The target is the AbiEi antitoxin, a transcriptional regulator of a type IV toxin-antitoxin system from the Terrabacteria group.

Target sequence: MYVCAIICTMKDVVLTYESALEKAGSRGALETKVRSGGLFKIGRGIYSSSEHPDPLVVAHVLYPDAVITMDSALASYGLTDVPPDKVHLATARDATRISRPGYRQYFMERELLDPGAVERDIGHGIIRIYDRERLLVEVMRRQATLPLDYYREIIASYRRISEDLDIRLVEDYMALFKRQDAMFGILQREVL

Starting minibinder sequence: NEEVEQRMQELEDYINDGDLEKFLKLYKKFVEGAKSEEDKEAYEAFVEKMLKVYEEQQARDNQ

Predicted complex (target, then binder):
């Protein structure tokens, strides 16, 4: 059965060197494809069918265990008007530091990383991102260190969508963290 | 320096979590491992700022 919505979705093809080499069949064939414009080299060890693929899709190909968070996730859900200038990724505390330019990395304990991480089809490709409920907890737990005007704008955005949130799920994510009682107070006073 | 900045961001997360004990343990490790006097001074200035942030957070959390 054919689904028109699937066929109409335009995907960025983003490949690691290993995947691009496998598809081309040889190093020479890969080099020829790039030289002829049939494939773009968009960075060290990364290739795409598009010259300017979606940076969130690129990030997921490069760092499949990382979770898109904070500014990148907020922009992806339309919860901020400020376009991010870096891709924000949460990674396990023992993950290798990301040395590529254009990334902001957040280290967290392995058991805290995956709750609320979901795969999302954003039309251009598949990404790994926190759901809106976990993302709210990530914002609230950084209240003291985020710029005040930015924090208030994000909380106002969440207040506007509060009827769409699974509040029980927000509370479950808060329970993972030491400051859960303080965050329950913020949720009740400022979001709900 | 990117390494120092990333380590400061890691320290910041413990302040945001309200975990002063882990913050102080990690801070001491980073100062002891600092590659230059400049880096050491940067960590020390950052810690002073974060301790003030922590105090303000505790005051808000207790209201």
């Amino acid at each position: 059965m054919y689904v028109c919505a699937i066929i109409c979705t335009m995907k960025d093809v983003v490949l690691t060197y290993e995947s691009a080499l496998e598809k081309a069949g040889s190093r020479g064939a890969l080099e020829t494809k790039v030289r002829s414009g049939g494939l773009f080299k968009i960075g060290r060890g990364i290739y795409s069918s598009s010259e300017h693929p979606d940076p969130l899709v690129v990030a997921h190909v490069l760092y499949p265990d990382a979770v898109i968070t904070m500014d990148s996730a907020l922009a992806s859900y339309g919860l901020t008007d400020v376009p991010p200038d870096k891709v924000h990724l949460a990674t396990a505390r023992d993950a290798t530091r990301i040395s590529r330019p254009g990334y902001r990395q957040y280290f967290m304990e392995r058991e805290l990383l995956d709750p609320g991480a979901v795969e999302r089809d954003i039309g251009h490709g598949i990404i790994r991102i926190y759901d809106r409920e976990r993302l709210l907890v990530e914002v609230m737990r950084r209240q003291a260190t985020l710029p005040l005007d930015y924090y208030r704008e994000i909380i106002a955005s969440y207040r506007r969508i509060s009827e769409d949130l699974d509040i029980r799920l927000v509370e479950d994510y808060m329970a993972l963290f030491k400051r859960q009682d303080a965050m329950f107070g913020i949720l009740q006073r400022e979001v709900l | 320096n990117e390494e120092v900045e990333q380590r400061m961001q890691e320290l910041e997360d413990y302040i945001n979590d309200g975990d002063l004990e882990k913050f102080l343990k990690l801070y001491k490790k980073f100062v002891e491992g600092a590659k230059s006097e400049e880096d050491k001074e940067a960590y020390e200035a950052f810690v002073e700022k974060m301790l003030k942030v922590y105090e303000e957070q505790q005051a808000r959390d207790n209201q």

Every structure and every effect on binding described here comes from computation, not from an experiment.

With binder Asp17 swapped to Gln, binding to the target is predicted to be reduced. Asp17 sits on helix 1 and forms a salt bridge with target Arg141. Gln is still polar, but it is longer and uncharged, so the loss of that ion pair is the likely cost. The variant cannot be placed reliably on the target, which leaves its own contacts unknown. The starting design remains the parent, the best design so far and the one on which the next swap is made.

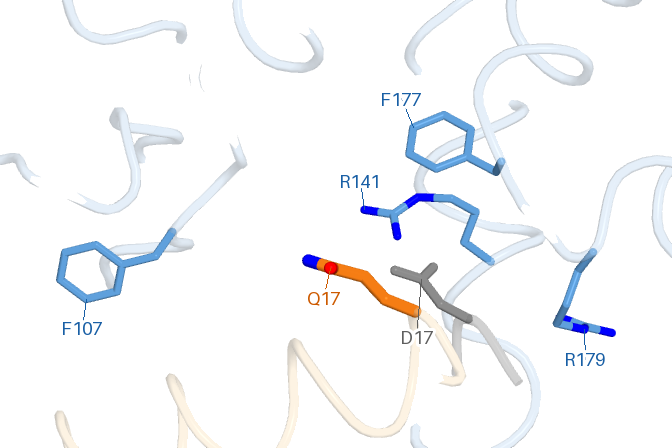
Binder Asp17 to Gln, with the old side chain in gray, the new one in orange, and target Phe107, Arg141, Phe177 and Arg179 in blue. In every panel, a dashed line is a polar contact in that particular model; the discussion ignores those that don't recur across predictions.

Computed binding strength for the Gln57 to Asp variant seems lower than for the parent. Gln57, on binder helix 3, lies against target Ala144 and Arg179. An acid beside an arginine looks attractive, but Asp is shorter and offers less aliphatic surface, so it may be unable to keep that packing. No dependable binding geometry emerges to test this idea, and Gln57 stays.

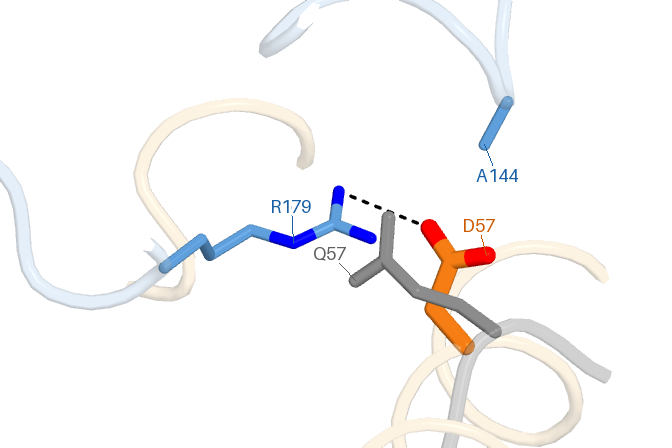
Binder Gln57 to Asp, beside target Ala144 and Arg179.

Following the swap of binder Asp61 to Asn, the target is expected to be bound far worse than by the parent. Asp61, near the end of helix 3, makes a salt bridge to target Arg179 and rests against target Ala182. Asn has nearly the same size and shape, yet the variant has no well-defined position on the target. That points to the negative charge as the important feature, and the swap is dropped.

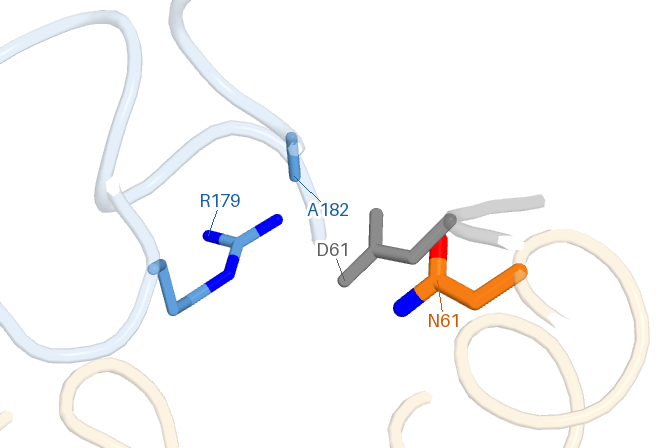
Binder Asp61 to Asn, with target Arg179 and Ala182.

Asp61 to Gln, applied to the same parent, yields a far looser binder in the prediction. A longer amide could in principle reach target Arg179 and accept a hydrogen bond, but again the complex is too uncertain to interpret. Extra reach apparently does not replace the salt bridge, so Asp61 is retained.

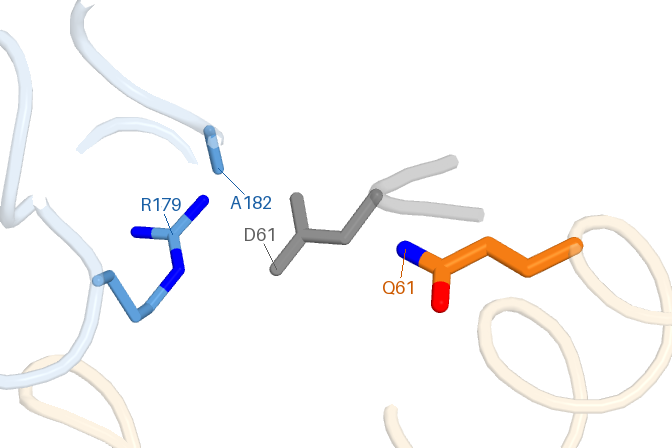
Binder Asp61 to Gln, superimposed on the parent's pose, with target Arg179 and Ala182.

For binder Asp17 to Leu, the direction of predicted binding is steeply downward. Leu branches as Asp does, but offers target Arg141 neither a charge nor a hydrogen-bond acceptor. This may be why it costs more than Gln at the same position, though there is no trustworthy model of the bound variant to inspect. The parent is unchanged.

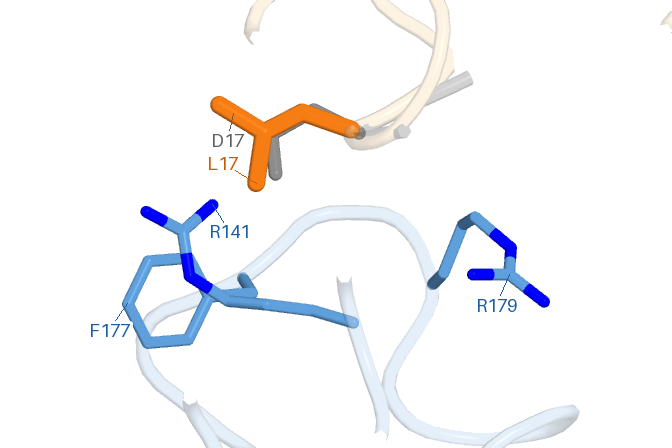
Binder Asp17 to Leu, laid onto the parent's pose, with target Arg141, Phe177 and Arg179.

With binder Asn16 changed to Gln, modelled binding is weakened. From helix 1, Asn16 nestles against target Arg141, Arg142 and Thr145, hydrogen bonds to that threonine, and makes a backbone hydrogen bond with target Arg179. Gln keeps the amide and adds only a methylene, but the variant's placement becomes unclear. My reading is that this snug site needs the amide at the shorter distance, and Asn16 stays.

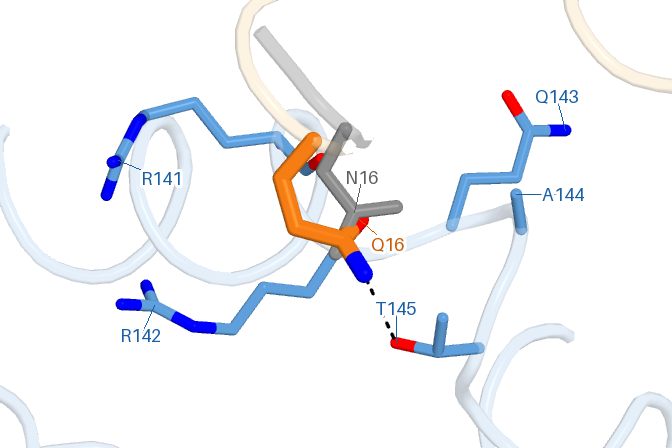
Binder Asn16 to Gln, against the target stretch from Arg141 to Thr145.

Predicted binding strength for the Gln57 to Met variant is far higher than for the parent. Where binder Gln57 touches target Ala144 and Arg179, Met lies against Arg179 alone. Elsewhere, binder Gln6 gains a hydrogen bond to the backbone of target Gln105, while binder Asp61 loses its contact with target Ala182.

These small shifts do not by themselves explain so large a gain. A flexible, nonpolar side chain plausibly suits the aliphatic stem of the arginine and is cheaper to desolvate than an amide, which would also fit the poor showing of the short, charged Asp here. The Met57 variant becomes the parent.

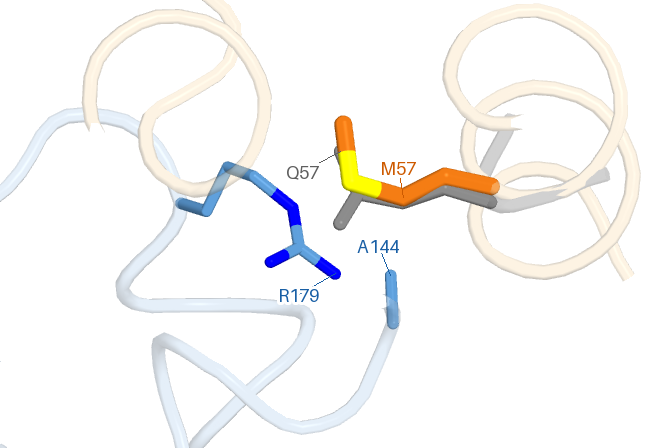
Binder Gln57 to Met, beside target Ala144 and Arg179.

After binder Arg7 is swapped to Tyr, the target is predicted to be held far less well than by the new parent. Arg7, on helix 1, lies close to target Arg97, so removing its charge might be expected to relieve a repulsion. Tyr only grazes Arg97, however, and the hydrogen bond from binder Gln6 to the backbone of target Gln105 disappears. The size of the loss is hard to account for from these contacts. Arg7 is kept.

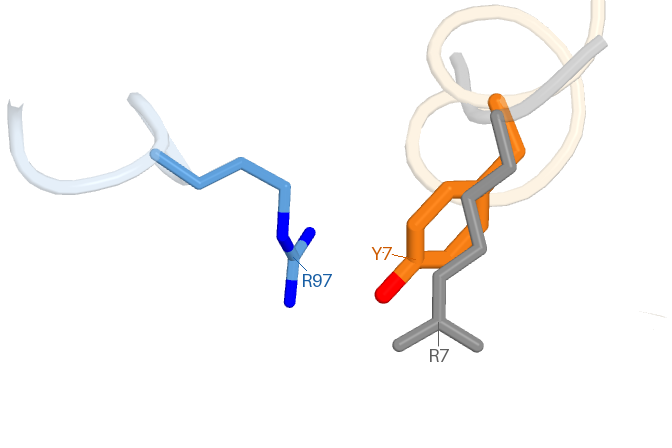
Binder Arg7 to Tyr, next to target Arg97.

Swapping binder Glu12 to Gln gives what is computed to be a looser binder. Both side chains lean on target Thr145 from helix 1, so the direct contacts offer no explanation. With so many basic residues on this face of the target, the acid may contribute a longer-range attraction that the amide lacks. The parent keeps Glu12.

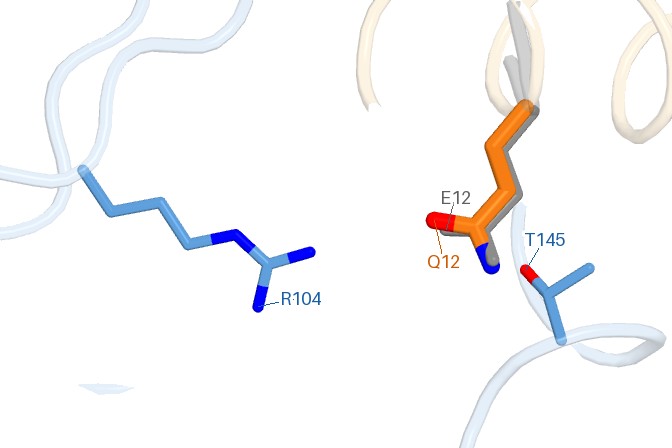
Binder Glu12 to Gln, with target Arg104 and Thr145.

For binder Asp13 to Ser, predicted binding moves sharply downward. Asp13, on helix 1, forms a salt bridge with target Arg142, whereas Ser hydrogen bonds to target Arg93. Binder Glu12 picks up a hydrogen bond to target Thr145, and binder Gln6 loses its bond to the backbone of target Gln105. The new hydrogen bonds seem a poor trade for the ion pair, and the swap is not carried forward.

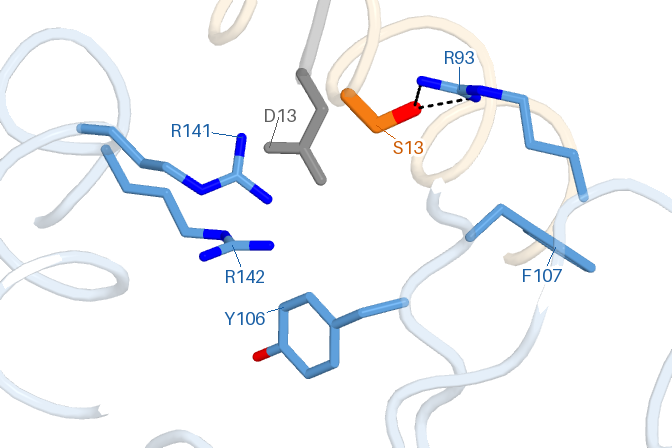
Binder Asp13 to Ser, among target Arg93, Tyr106, Phe107, Arg141 and Arg142.

With binder Asp17 swapped to Ala, binding is expected to be greatly reduced. The salt bridge to target Arg141 is gone, and Ala merely brushes target Lys178. Its neighbours suffer too: binder Asp13 loses its salt bridge to target Arg142, and binder Asn16 its backbone hydrogen bond with target Arg179.

New hydrogen bonds form from binder Gln6, Glu12 and Asp13 to target Gln105, Thr145 and the Phe107 backbone, respectively, but evidently do not compensate. Taken with the Gln and Leu variants, this suggests that the Asp17 carboxylate helps hold the surrounding interface in register. It stays in the parent.

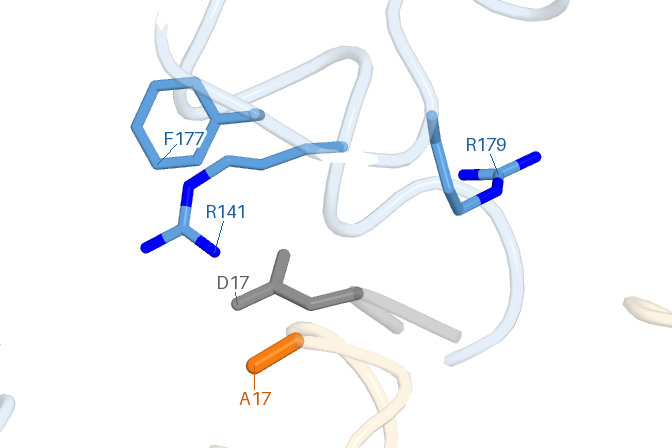
Binder Asp17 to Ala, with target Arg141, Phe177 and Arg179.

Modelled binding strength for the Asp61 to Gln variant, now made with Met57 in place, appears far lower than for the parent. The salt bridge with target Arg179 is lost, and binder Gln61 finds no lasting partner on the target. Binder Met57 gains contact with target Ala144, but binder Asn16 loses its backbone hydrogen bond with Arg179. Met57 does not seem to make the acid dispensable, so Asp61 remains.

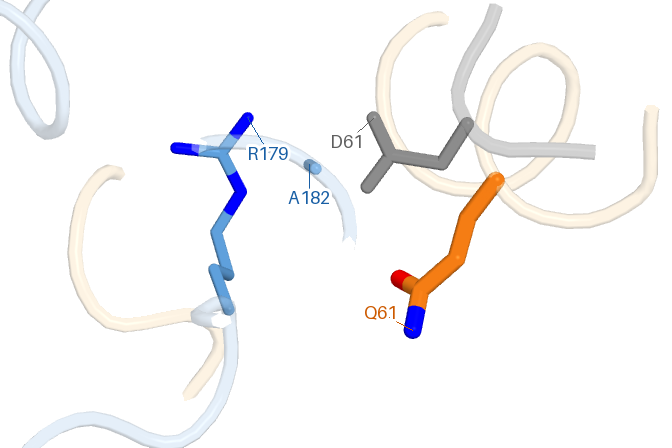
Binder Asp61 to Gln in the Met57 background, with target Arg179 and Ala182.

Following the swap of binder Asp61 to Tyr, the prediction is that the target will be bound far worse than by the parent. An aromatic ring can stack on a guanidinium group, but this one makes only glancing contact with target Arg179 in place of the salt bridge. The backbone hydrogen bond between binder Asn16 and that arginine goes as well.

Binder Glu2 now touches target Pro101, binder Glu5 forms a salt bridge with target Lys86, and binder Met57 reaches target Ala144, without making up the loss. Asn, Gln and Tyr all lack the charge, which is the simplest explanation for their shared outcome. The parent stands.

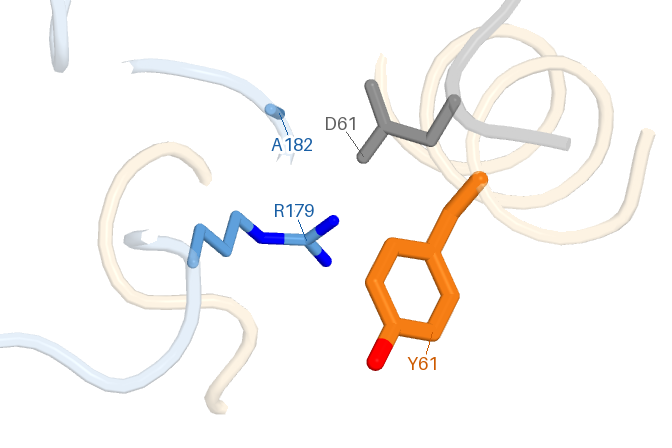
Binder Asp61 to Tyr, with target Arg179 and Ala182.

Gly18 to Asp, applied to the parent, yields a binder predicted to be tighter. Gly18 lies in the binder loop after helix 1 and makes a backbone hydrogen bond with target Lys178. Asp preserves that bond, adds a salt bridge to the same lysine, and settles against target Lys178 and Arg179. Binder Met57 also comes into contact with target Ala144.

The gain probably comes from placing an acid beside a basic target loop at a position that has no side-chain contacts to give up. This variant, carrying both Asp18 and Met57, becomes the parent.

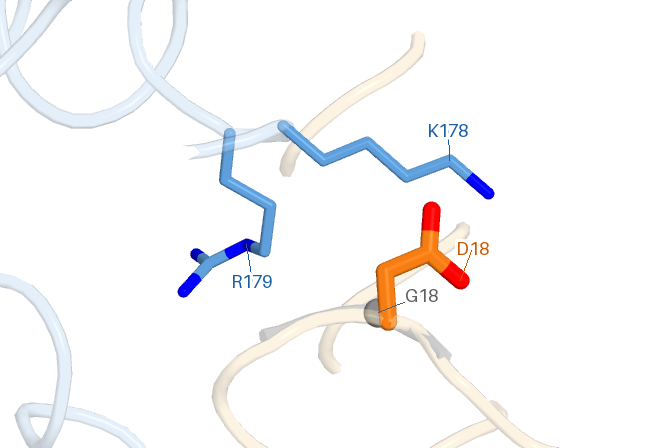
Binder Gly18 to Asp, beside target Lys178 and Arg179.

For binder Asn16 to Pro, the computed change in binding is a large step down. In the parent, Asn16 still fits against target Arg141, Arg142 and Thr145, with its hydrogen bond to Thr145 and its backbone bond with target Arg179. Pro removes the side-chain amide and the backbone NH, and may distort this end of helix 1. Without a convincing bound arrangement for the variant, these effects cannot be separated. Asn16 is retained.

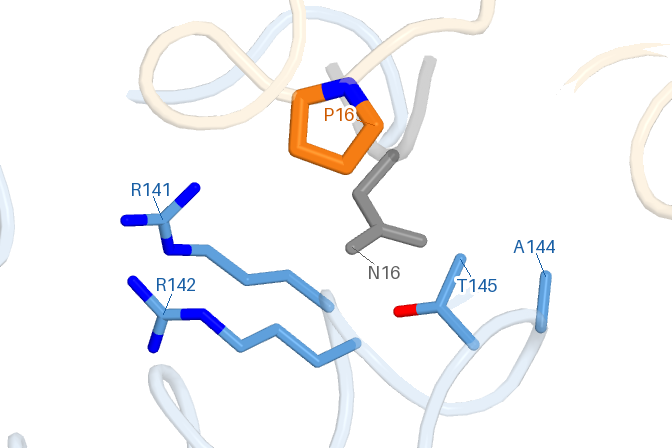
Binder Asn16 to Pro, overlaid on the parent's pose, with target Arg141, Arg142, Ala144 and Thr145.

With binder Gln9 swapped to Phe, binding is predicted to be much weaker. In this parent, Gln9 on helix 1 rests against Tyr106 in a target strand. Pairing two aromatic rings sounds reasonable, but the variant cannot be positioned with any certainty. The rigid ring may be too bulky for the space or poorly suited to its polar surroundings, though no contacts are available to confirm either. Gln9 stays.

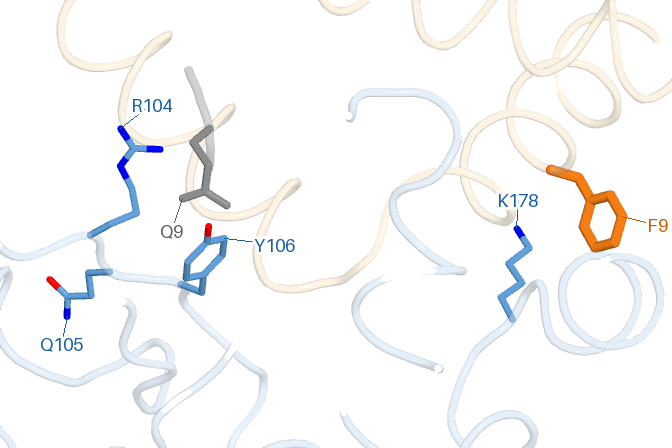
Binder Gln9 to Phe, laid onto the parent's pose, with target Arg104, Gln105, Tyr106 and Lys178.

The best design overall carries Gly18 to Asp and Gln57 to Met, and is predicted to bind far better than the starting design, with a confidently modelled interface.

Final minibinder sequence: NEEVEQRMQELEDYINDDDLEKFLKLYKKFVEGAKSEEDKEAYEAFVEKMLKVYEEMQARDNQ

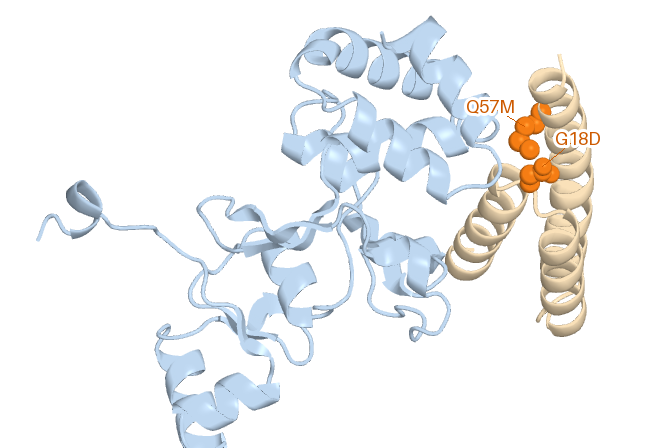
The whole final complex, with the target in pale blue, the binder in pale orange, and the changed binder side chains, Asp18 and Met57, as orange spheres.

What the predictions favor against this target is an acidic binder face matched to its arginines and lysines. Binder Asp13, Asp17 and Asp61 pair with target Arg142, Arg141 and Arg179, respectively, and every neutral replacement tried lowers predicted binding. Binder Asp18 extends the pattern to target Lys178, and binder Glu12 is preferred to its amide even without a salt bridge. In the final model, binder Glu10 also pairs with target Arg97 and binder Lys22 with target Glu109, though no swap tests either.

Between the charges, the predictions favor close fit. Binder position 57 does best with Met, a flexible, nonpolar side chain lying along target Arg179 and Ala144, while binder position 16 prefers the short amide of Asn beside target Thr145. The swaps to avoid are those that neutralize the tested acids, lengthen Asn16 or replace it with Pro, or put Tyr at binder position 7 or 61 or Phe at position 9. A nearby positive charge is not enough to justify an acid: Asp improves predicted binding at position 18, where it adds to an existing contact, and weakens it at position 57, where packing seems to matter more.